# Swapping side chains on a three-helix minibinder: a walk along one interface

The target was a 50S ribosomal protein L7Ae-like protein from a Cloacimonadota bacterium, and the sequence I show may be only one domain of it. Nothing here was measured: the structures were computed, and each effect came from comparing how a structure prediction model scored the interfaces.

Target sequence: MEAELTRKIINLMQFARKAGKLIAGTDACLRELNSRGLRLIVIASDTAERSVARMEAAARLALGNTGVTRISSQLELSAALGVPITGIYGITDKQFATRMLEYHSGIAKVEEPSANKST

The binder was a 72-residue minibinder built from three helices.

Starting design: NNYNSQVKFFKYLYKIFKKLMKKKGLEEELEIFSIQFKELMKELKEVKDDDDKADEIFDKLDKLFNIIAELL

Predicted structure:
């Protein structure tokens, strides 16, 4: 169940990369976040917490509604995407990001950027 | 509406993949892709009120798009 939902998110990331809508790497994601913005930041669960905190803080300060989610591992994500090992990925497209978040809500509770409320 | 949300996403993805296939000159494959996509979307309409059957069709759509992604 949880592993299946994670595989679906990874598959969407593969589609996003083919479509030119995925950015890999912390510095690249920070640059994009500060210029055109990101719709979702996907962070490998084994990413160093200092890098995670830096990225989450940047997402809270950025304009727009950038989601942040934690899944999988650096090895699994980088291997699936055919990129050098890294822990932080950015999704630039709203439709991909929305679909990924729908799957992620089925795995675990989503850490919302800057928002702490109930609906 | 999870069904409506997924339908909307696959239609969006179809538009993107068609553009990519045209850019790569995959015209024969695009013709087959279009026929298969349209058939699956037709089947999906017929089962919109049956979550289990709809999920089966969504899985077939995932598989179809994965096959096309290998060509891109």

In the starting model, helices 1 and 3 of the binder faced the target, while helix 2 made no steady contact. From helix 1, the binder's Phe9, Tyr12, Leu13 and Ile16 lay against the target's Phe96, and Phe9 also met Leu12, Gln95 and Arg99. Tyr12 hydrogen-bonded to the target's Asp93. Leu13 and Phe17 reached the target's Phe15, as did Phe65, Asn66 and Ala69 from helix 3. Around that greasy strip sat polar contacts: the binder's Ser5 with Glu102, Gln6 with Arg99, Asn66 with Asn11, and both Asp59 and Asp62 with Lys8.

Each mutant below was built on the best design so far, which I'll call the current lead.

## Glutamate in place of Asp62

Engineered into the starting design, glutamate in place of Asp62 was predicted to tighten binding to the target, and it became the current lead. On helix 3, Asp62 had formed a salt bridge with the target's Lys8. Glu62 bridged both Arg7 and Lys8 and also lay against Asn11. My inference is that the longer side chain, with the same negative charge, could serve two positive partners instead of one.

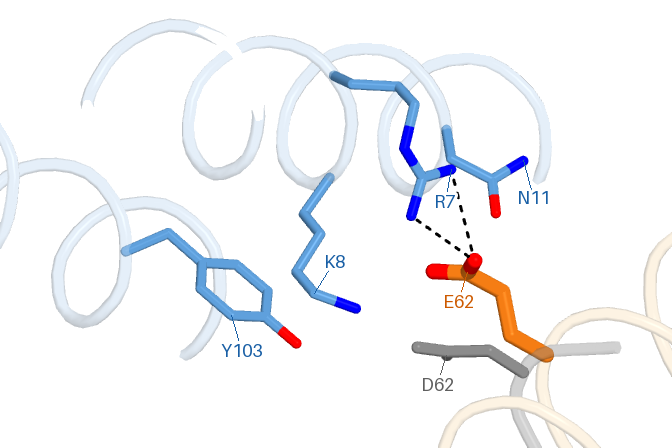
Close-up of glutamate in place of Asp62, with the old side chain in gray, the new one in orange, and the target's Arg7, Lys8, Asn11 and Tyr103 in blue. The close-ups each come from a single predicted structure, whose polar contacts are dashed; only those that persist from model to model count as bonds in the text.

## Glycine in place of Gln6, alanine in place of Leu44, lysine in place of Glu70

The predicted grip of the mutant with glycine at 6, alanine at 44 and lysine at 70 tightened, and all three swaps were carried forward. The contacts don't explain why. Gln6, on helix 1, had packed against the target's Arg99, and Gly6 hardly reached it. Positions 44 and 70 had no steady target contact before or after. The binder's Asp59 even ended up near the target's Glu4, a pairing of like charges. The three swaps came together, so none can take the credit alone.

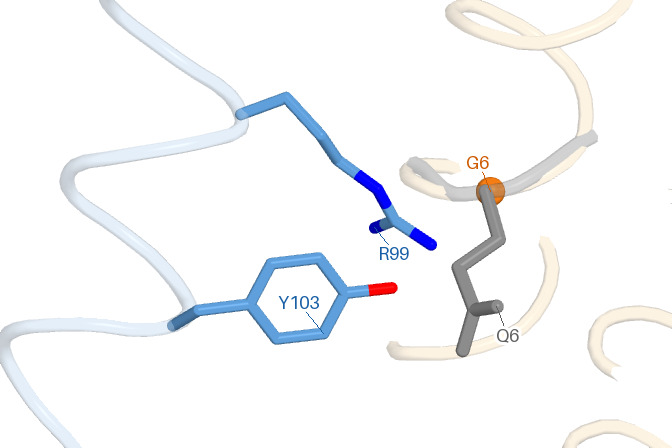
Close-up of glycine in place of Gln6, with the target's Arg99 and Tyr103.

## Phenylalanine in place of Leu13, serine in place of Asn66

In the mutant with phenylalanine at 13 and serine at 66, the binder's hold on the target was predicted to be far weaker, so the lead stood. Phe13 still touched the target's Phe15 and Phe96, just as Leu13 had. Ser66 kept to Phe15 but lost Asn66's hydrogen bond to Asn11. Elsewhere, Ser5 let go of Glu102, Ile16 of Ala19, and Phe17 of Phe15. One possible reading is that the bulkier ring at 13 disturbed its neighbors, though this pair can't separate the two swaps.

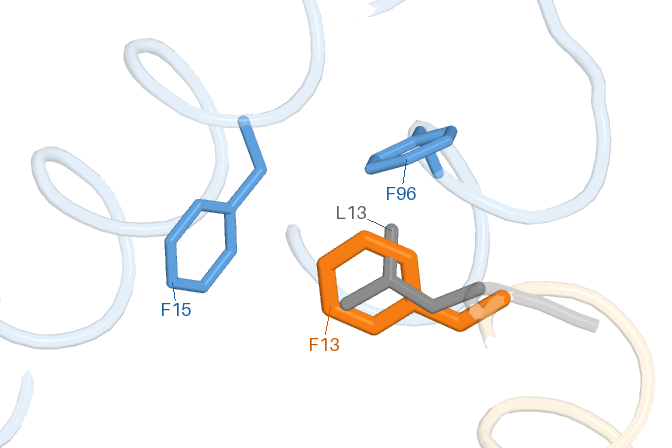
Close-up of phenylalanine in place of Leu13, with the target's Phe15 and Phe96.

## Phenylalanine in place of Leu13, glutamine in place of Leu20

If I had to sum up phenylalanine at 13 with glutamine at 20 in a word, it would be worse, as a prediction. The lead did not change. Phe13 again met the target's Phe15 and Phe96. Leu20, near the end of helix 1, had only brushed Lys18 and Ala19, whereas the Gln20 side chain hydrogen-bonded to the backbone of Lys18. Meanwhile Phe17 slid from Phe15 to Lys18, and Ile16 lost Phe96. The new hydrogen bond apparently did not make up for that lost greasy contact.

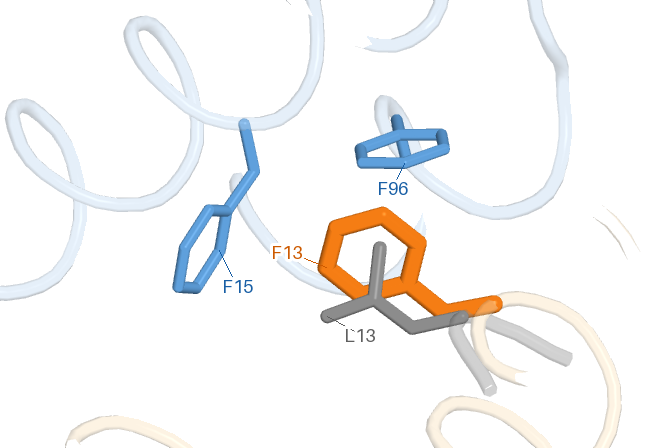
Close-up of phenylalanine in place of Leu13 in this double mutant, with the target's Phe15 and Phe96.

## Phenylalanine in place of Leu13, on its own

Under phenylalanine in place of Leu13 alone, the predicted affinity of this binder moved sharply downward, and the swap was dropped. This mutant isolated the position. The listed contacts barely explain the size of the drop: Phe13 touched the same two target residues, Phe15 and Phe96, and Glu62 even gained a hydrogen bond to Asn11. I'd infer that the larger, flat ring fitted this spot less well than leucine.

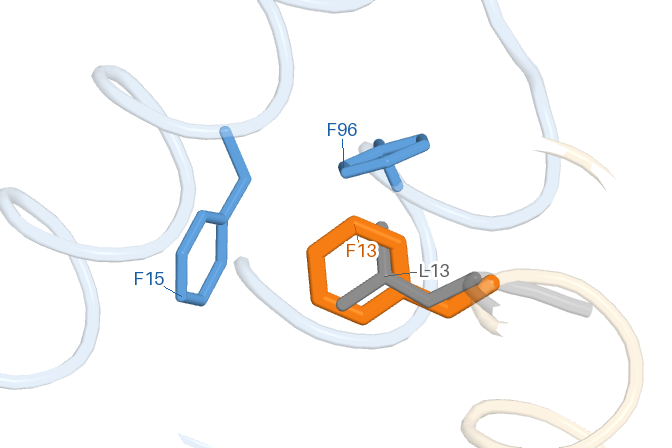
Close-up of the single swap, phenylalanine in place of Leu13, with the target's Phe15 and Phe96.

## Glutamine in place of Phe17

Glutamine in place of Phe17, the predicted call: far worse. The lead was kept. Phe17, on helix 1, had packed against the target's Phe15, and Gln17 scarcely reached it. Ser5 also lost Glu102, Ile16 lost Ala19, and Glu62 lost its salt bridge with Arg7. The likely reason is polarity: an amide is a poor substitute for an aromatic ring beside another aromatic ring.

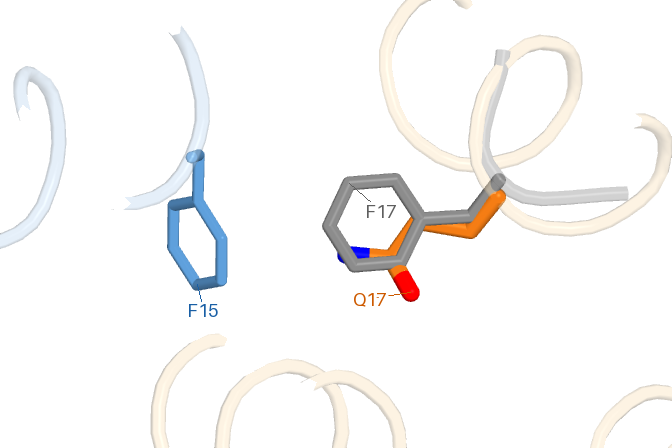
Close-up of glutamine in place of Phe17, with the target's Phe15.

## Phenylalanine in place of Leu13, valine in place of Ala54, serine in place of Asn66

Engineered into the current lead, phenylalanine at 13, valine at 54 and serine at 66 were together predicted to loosen binding greatly, and none was kept. Position 54, on helix 3, had no steady target contact with either residue. Phe13 held Phe15 and Phe96, while Ser66 kept Phe15 without the hydrogen bond to Asn11. Ser5, Ile16 and Glu62 lost their contacts with Glu102, Ala19 and Arg7, though Glu62 gained a hydrogen bond to the target's Tyr103. Phe13 had been predicted to do large harm alone, so it probably contributed here; the shares of the other two stay unknown.

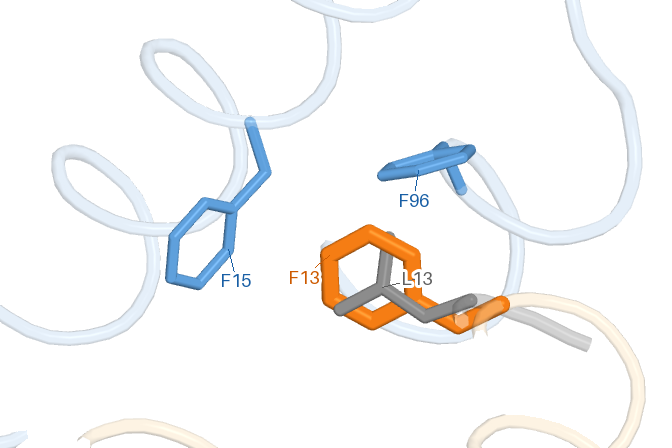
Close-up of phenylalanine in place of Leu13 in this triple mutant, with the target's Phe15 and Phe96.

## Glutamate in place of Phe9, histidine in place of Tyr12, tryptophan in place of Leu13

The predicted grip of the mutant with glutamate at 9, histidine at 12 and tryptophan at 13 loosened drastically, leaving the lead in place. The model could not settle on a way for it to sit, so there are no new contacts to read. In the lead, these three neighbors on helix 1 covered the target's Leu12, Phe15, Gln95, Phe96 and Arg99, and Tyr12 hydrogen-bonded to Asp93. Placing a charge where Phe9 met greasy residues probably hurt, but the swaps can't be told apart.

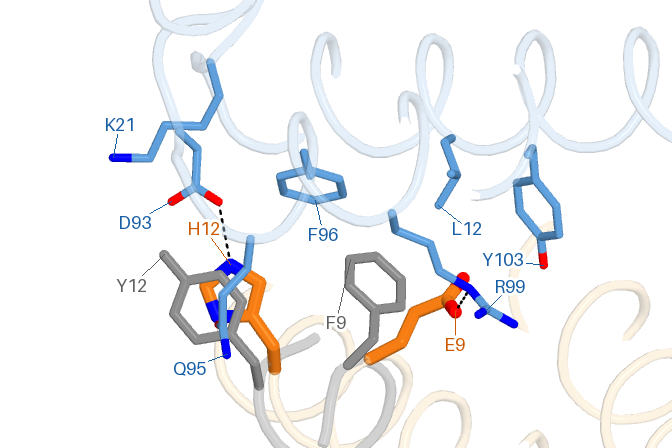
Close-up of glutamate in place of Phe9 and histidine in place of Tyr12, with the target's Leu12, Lys21, Asp93, Gln95, Phe96, Arg99 and Tyr103.

## Aspartate in place of Asn66

In the mutant with aspartate in place of Asn66, the binder's hold on the target was predicted to be weaker, and the lead stayed. Asn66, on helix 3, had hydrogen-bonded to the target's Asn11 and lain against Phe15. Asp66 kept only Phe15, and Glu62 lost its salt bridge with Arg7. I'd infer that a full negative charge was unwelcome against that ring.

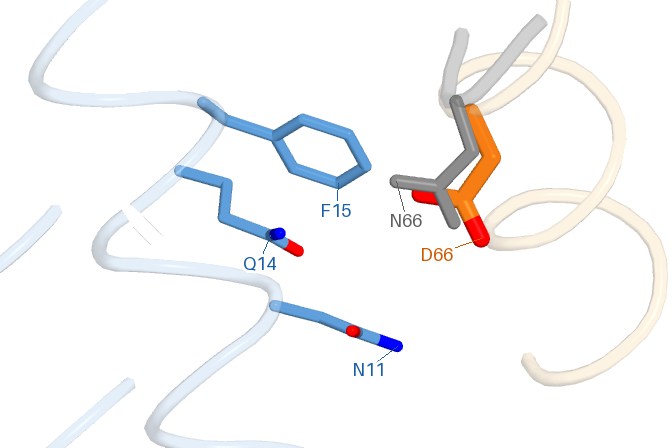
Close-up of aspartate in place of Asn66, with the target's Asn11, Gln14 and Phe15.

## Isoleucine in place of Asn66

If I had to sum up isoleucine in place of Asn66 in a word, it would be neutral, again as a prediction. It was not carried forward. Ile66 also gave up the hydrogen bond to the target's Asn11 and kept Phe15, while Glu62 picked up a hydrogen bond to Asn11. So losing Asn66's own bond need not be costly. A greasy, uncharged side chain seems to suit the neighborhood of Phe15 where aspartate did not.

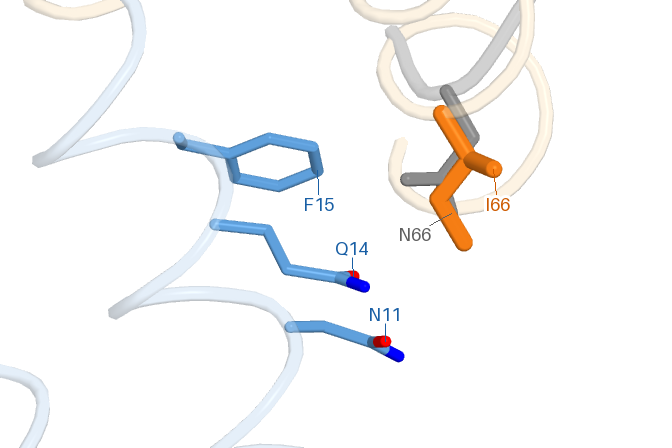
Close-up of isoleucine in place of Asn66, with the target's Asn11, Gln14 and Phe15.

## Alanine in place of Phe9, asparagine in place of Phe10, glutamine in place of Phe17

Under alanine at 9, asparagine at 10 and glutamine at 17, the predicted affinity of this binder moved steeply downward, and the lead survived. Once more the model gave no trustworthy placement. In the lead, Phe9 had covered the target's Leu12, Gln95, Phe96 and Arg99, Phe17 had covered Phe15, and Phe10 had only grazed Arg99. Gln17 alone had already been predicted to be very damaging; removing Phe9's ring as well plausibly stripped away more greasy contact.

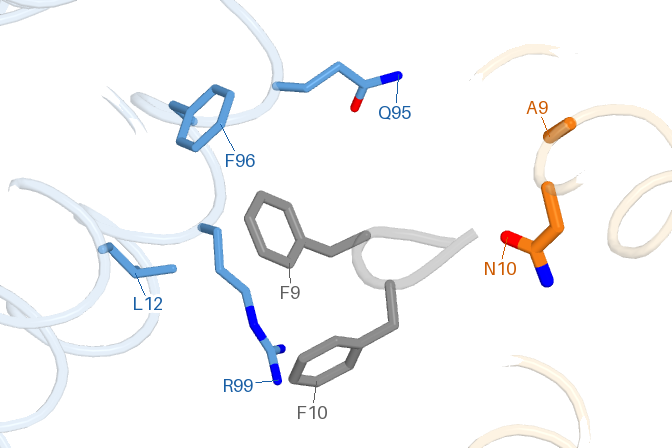
Close-up of alanine in place of Phe9 and asparagine in place of Phe10, laid onto the earlier design's pose, with the target's Leu12, Gln95, Phe96 and Arg99.

## Arginine in place of Lys8, glycine in place of Phe9, lysine in place of Leu20

Arginine at 8, glycine at 9 and lysine at 20, the predicted call: far worse. The lead was unchanged, and here too the pose was unreliable. The binder's Lys8 had only skimmed the target's Gln95, and Leu20 had only skimmed Lys18 and Ala19. Phe9 was the one with substantial contacts, and glycine has no side chain to replace them. That makes position 9 the likeliest culprit, though the trio doesn't prove it.

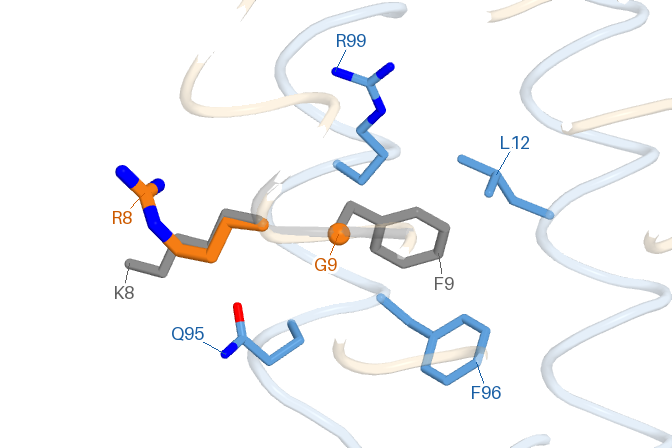
Close-up of glycine in place of Phe9 and arginine in place of Lys8, laid onto the earlier design's pose, with the target's Leu12, Gln95, Phe96 and Arg99.

## Histidine in place of Lys8, aspartate in place of Ile16, tyrosine in place of Asp59

Engineered into the current lead, histidine at 8, aspartate at 16 and tyrosine at 59 were together predicted to loosen binding, and the lead remained. There were gains: His8 hydrogen-bonded to the target's Gln95, Asp16 formed a salt bridge with Lys21, and Tyr12 hydrogen-bonded to Lys21. Against that, Ile16's packing on Ala19 and Phe96 was gone, as was Asp59's salt bridge with the target's Lys8. The new polar contacts apparently did not repay those losses, but no single swap can be blamed.

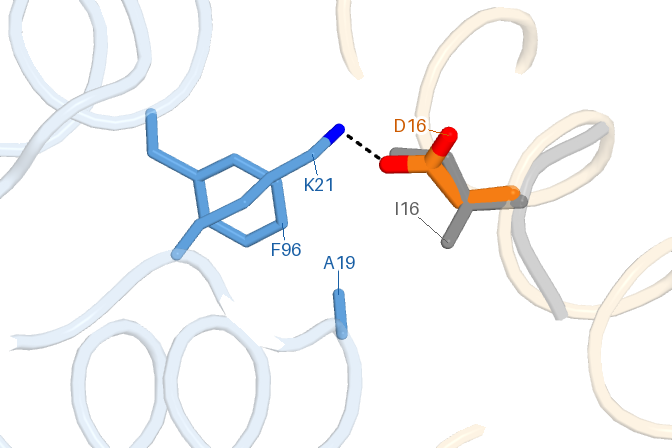
Close-up of aspartate in place of Ile16, with the target's Ala19, Lys21 and Phe96.

## Tyrosine in place of Phe10, tyrosine in place of Phe37

The predicted grip of the mutant with tyrosine at both 10 and 37 tightened, and it became the new lead. The contacts give little reason for it. Phe10, on helix 1, had grazed the target's Arg99, and Tyr10 only grazed Phe15. Position 37, on helix 2, touched nothing steadily in either version. Glu62 lost its salt bridge with Lys8 but kept the one with Arg7. Which tyrosine mattered remains open.

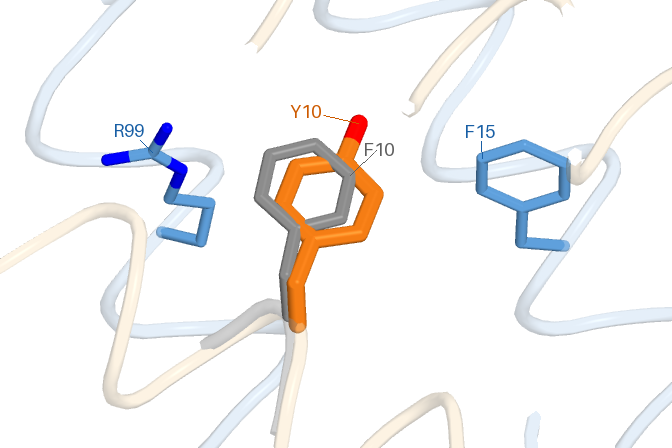
Close-up of tyrosine in place of Phe10, with the target's Phe15 and Arg99.

## Glutamine in place of Phe9

In the mutant with glutamine in place of Phe9, the binder's hold on the target was predicted to be far weaker, so it went no further. This time position 9 was tested alone. Gln9 still lay against the target's Leu12 and Arg99, and it hydrogen-bonded to Arg99 and Tyr103. It lost Gln95 and Phe96, and Ile16 lost Ala19. Two hydrogen bonds seem to have been poor payment for an aromatic side chain on a greasy surface.

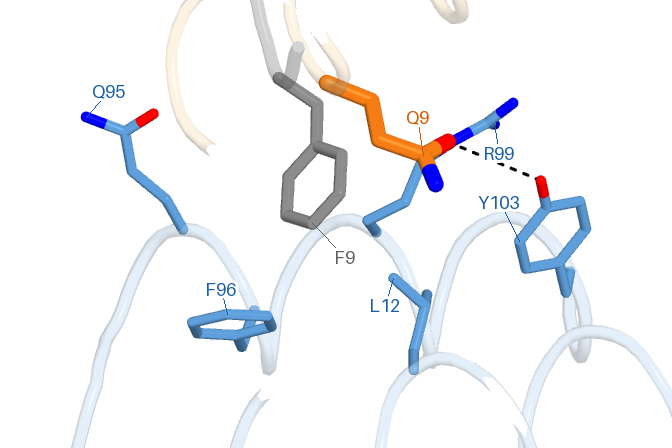
Close-up of glutamine in place of Phe9, with the target's Leu12, Gln95, Phe96, Arg99 and Tyr103.

## Phenylalanine in place of Glu62

If I had to sum up phenylalanine in place of Glu62 in a word, it would be worse, and by a large predicted margin. The lead held. Phe62 packed on the target's Asn11 and Phe15, but the salt bridge with Arg7 vanished, and Asn66 lost its hydrogen bond to Asn11. The probable reason is charge: next to Arg7 and Lys8, an acid has partners that a ring cannot replace.

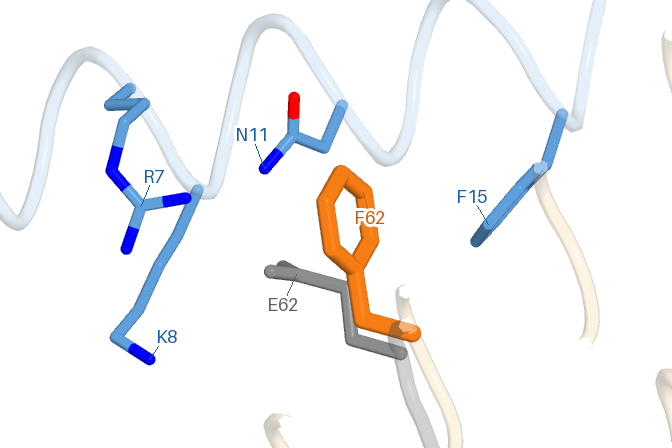
Close-up of phenylalanine in place of Glu62, with the target's Arg7, Lys8, Asn11 and Phe15.

## Isoleucine in place of Phe65

Under isoleucine in place of Phe65, the predicted affinity of this binder moved far downward, and the swap was discarded. Phe65, on helix 3, had packed on the target's Phe15, and Ile65 still did. Glu62 also came to rest on Phe15, while Ile16 lost Ala19. Both side chains are greasy, so I'd infer that the aromatic ring itself, or its size, mattered here.

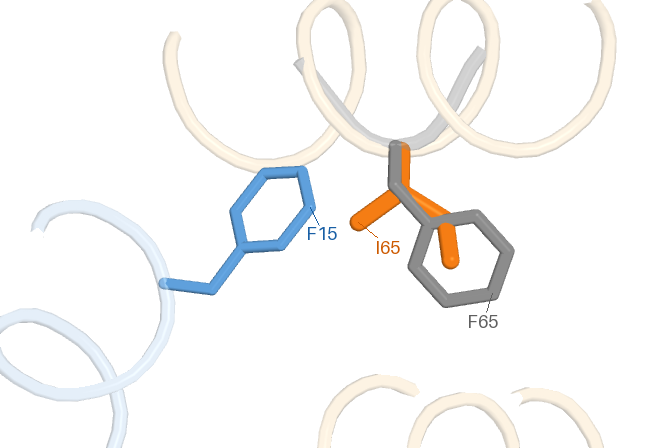
Close-up of isoleucine in place of Phe65, with the target's Phe15.

## Alanine in place of Tyr12, leucine in place of Glu62

Alanine at 12 with leucine at 62, the predicted call: far worse. The lead was retained. Ala12 had no steady target contact, giving up Tyr12's hydrogen bond to Asp93 and its packing on Asp93, Gln95 and Phe96. Leu62 packed on Lys8, Asn11 and Phe15 but lost the salt bridge with Arg7. Ile16 also left Phe96, and Ala69's backbone lost its hydrogen bond to Lys18. Losing the acid probably hurt, as it seemed to with Phe62, but Tyr12's share can't be separated.

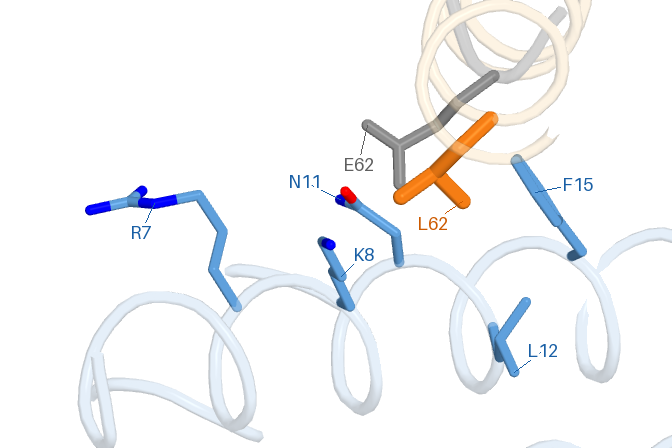
Close-up of leucine in place of Glu62, with the target's Arg7, Lys8, Asn11, Leu12 and Phe15.

## The design that came out on top

The best design overall was the mutant with tyrosine at 10 and 37, which also carried Gly6, Ala44, Glu62 and Lys70. It was predicted to bind far better than the starting design, and its modelled interface was confident.

Final design: NNYNSGVKFYKYLYKIFKKLMKKKGLEEELEIFSIQYKELMKEAKEVKDDDDKADEIFDKLEKLFNIIAKLL

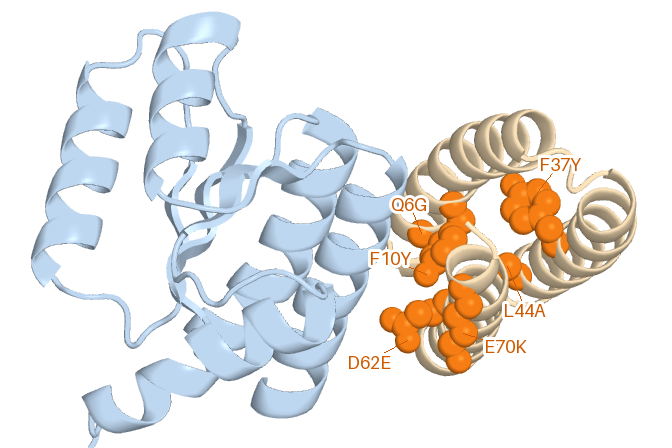
The whole final complex, with the target in pale blue, the binder in pale orange, and the side chains that differ from the start as orange spheres.

## What this target wants from a binder

The predictions favor a greasy core built around the target's Phe15 and Phe96, with an acid at its edge. On helix 1, position 9 wants phenylalanine: glutamine alone was predicted to be far worse, and the groups containing glutamate, alanine or glycine there did no better. Position 13 wants leucine rather than phenylalanine, and position 17 wants phenylalanine rather than glutamine. On helix 3, position 65 wants phenylalanine, since even isoleucine was predicted to cost a great deal.

Position 62 wants an acid facing the target's Arg7 and Lys8, with glutamate favored over aspartate; greasy replacements fared badly, though leucine was tried only alongside another swap. Position 66 tolerates asparagine or isoleucine but not aspartate, and serine was never tested alone.

Tyr12 and Ile16 make contacts worth keeping, but they were changed only in groups, so their individual value is an inference. The same caution covers Asp59, while Ala69 was never changed. The gains that came with the swaps at 6, 44 and 70, and later at 10 and 37, remain unassigned and largely unexplained by contacts.

What to avoid, then, is trading the greasy contacts for polar ones, even when new hydrogen bonds appear, and assuming that a bigger ring is always a better fit.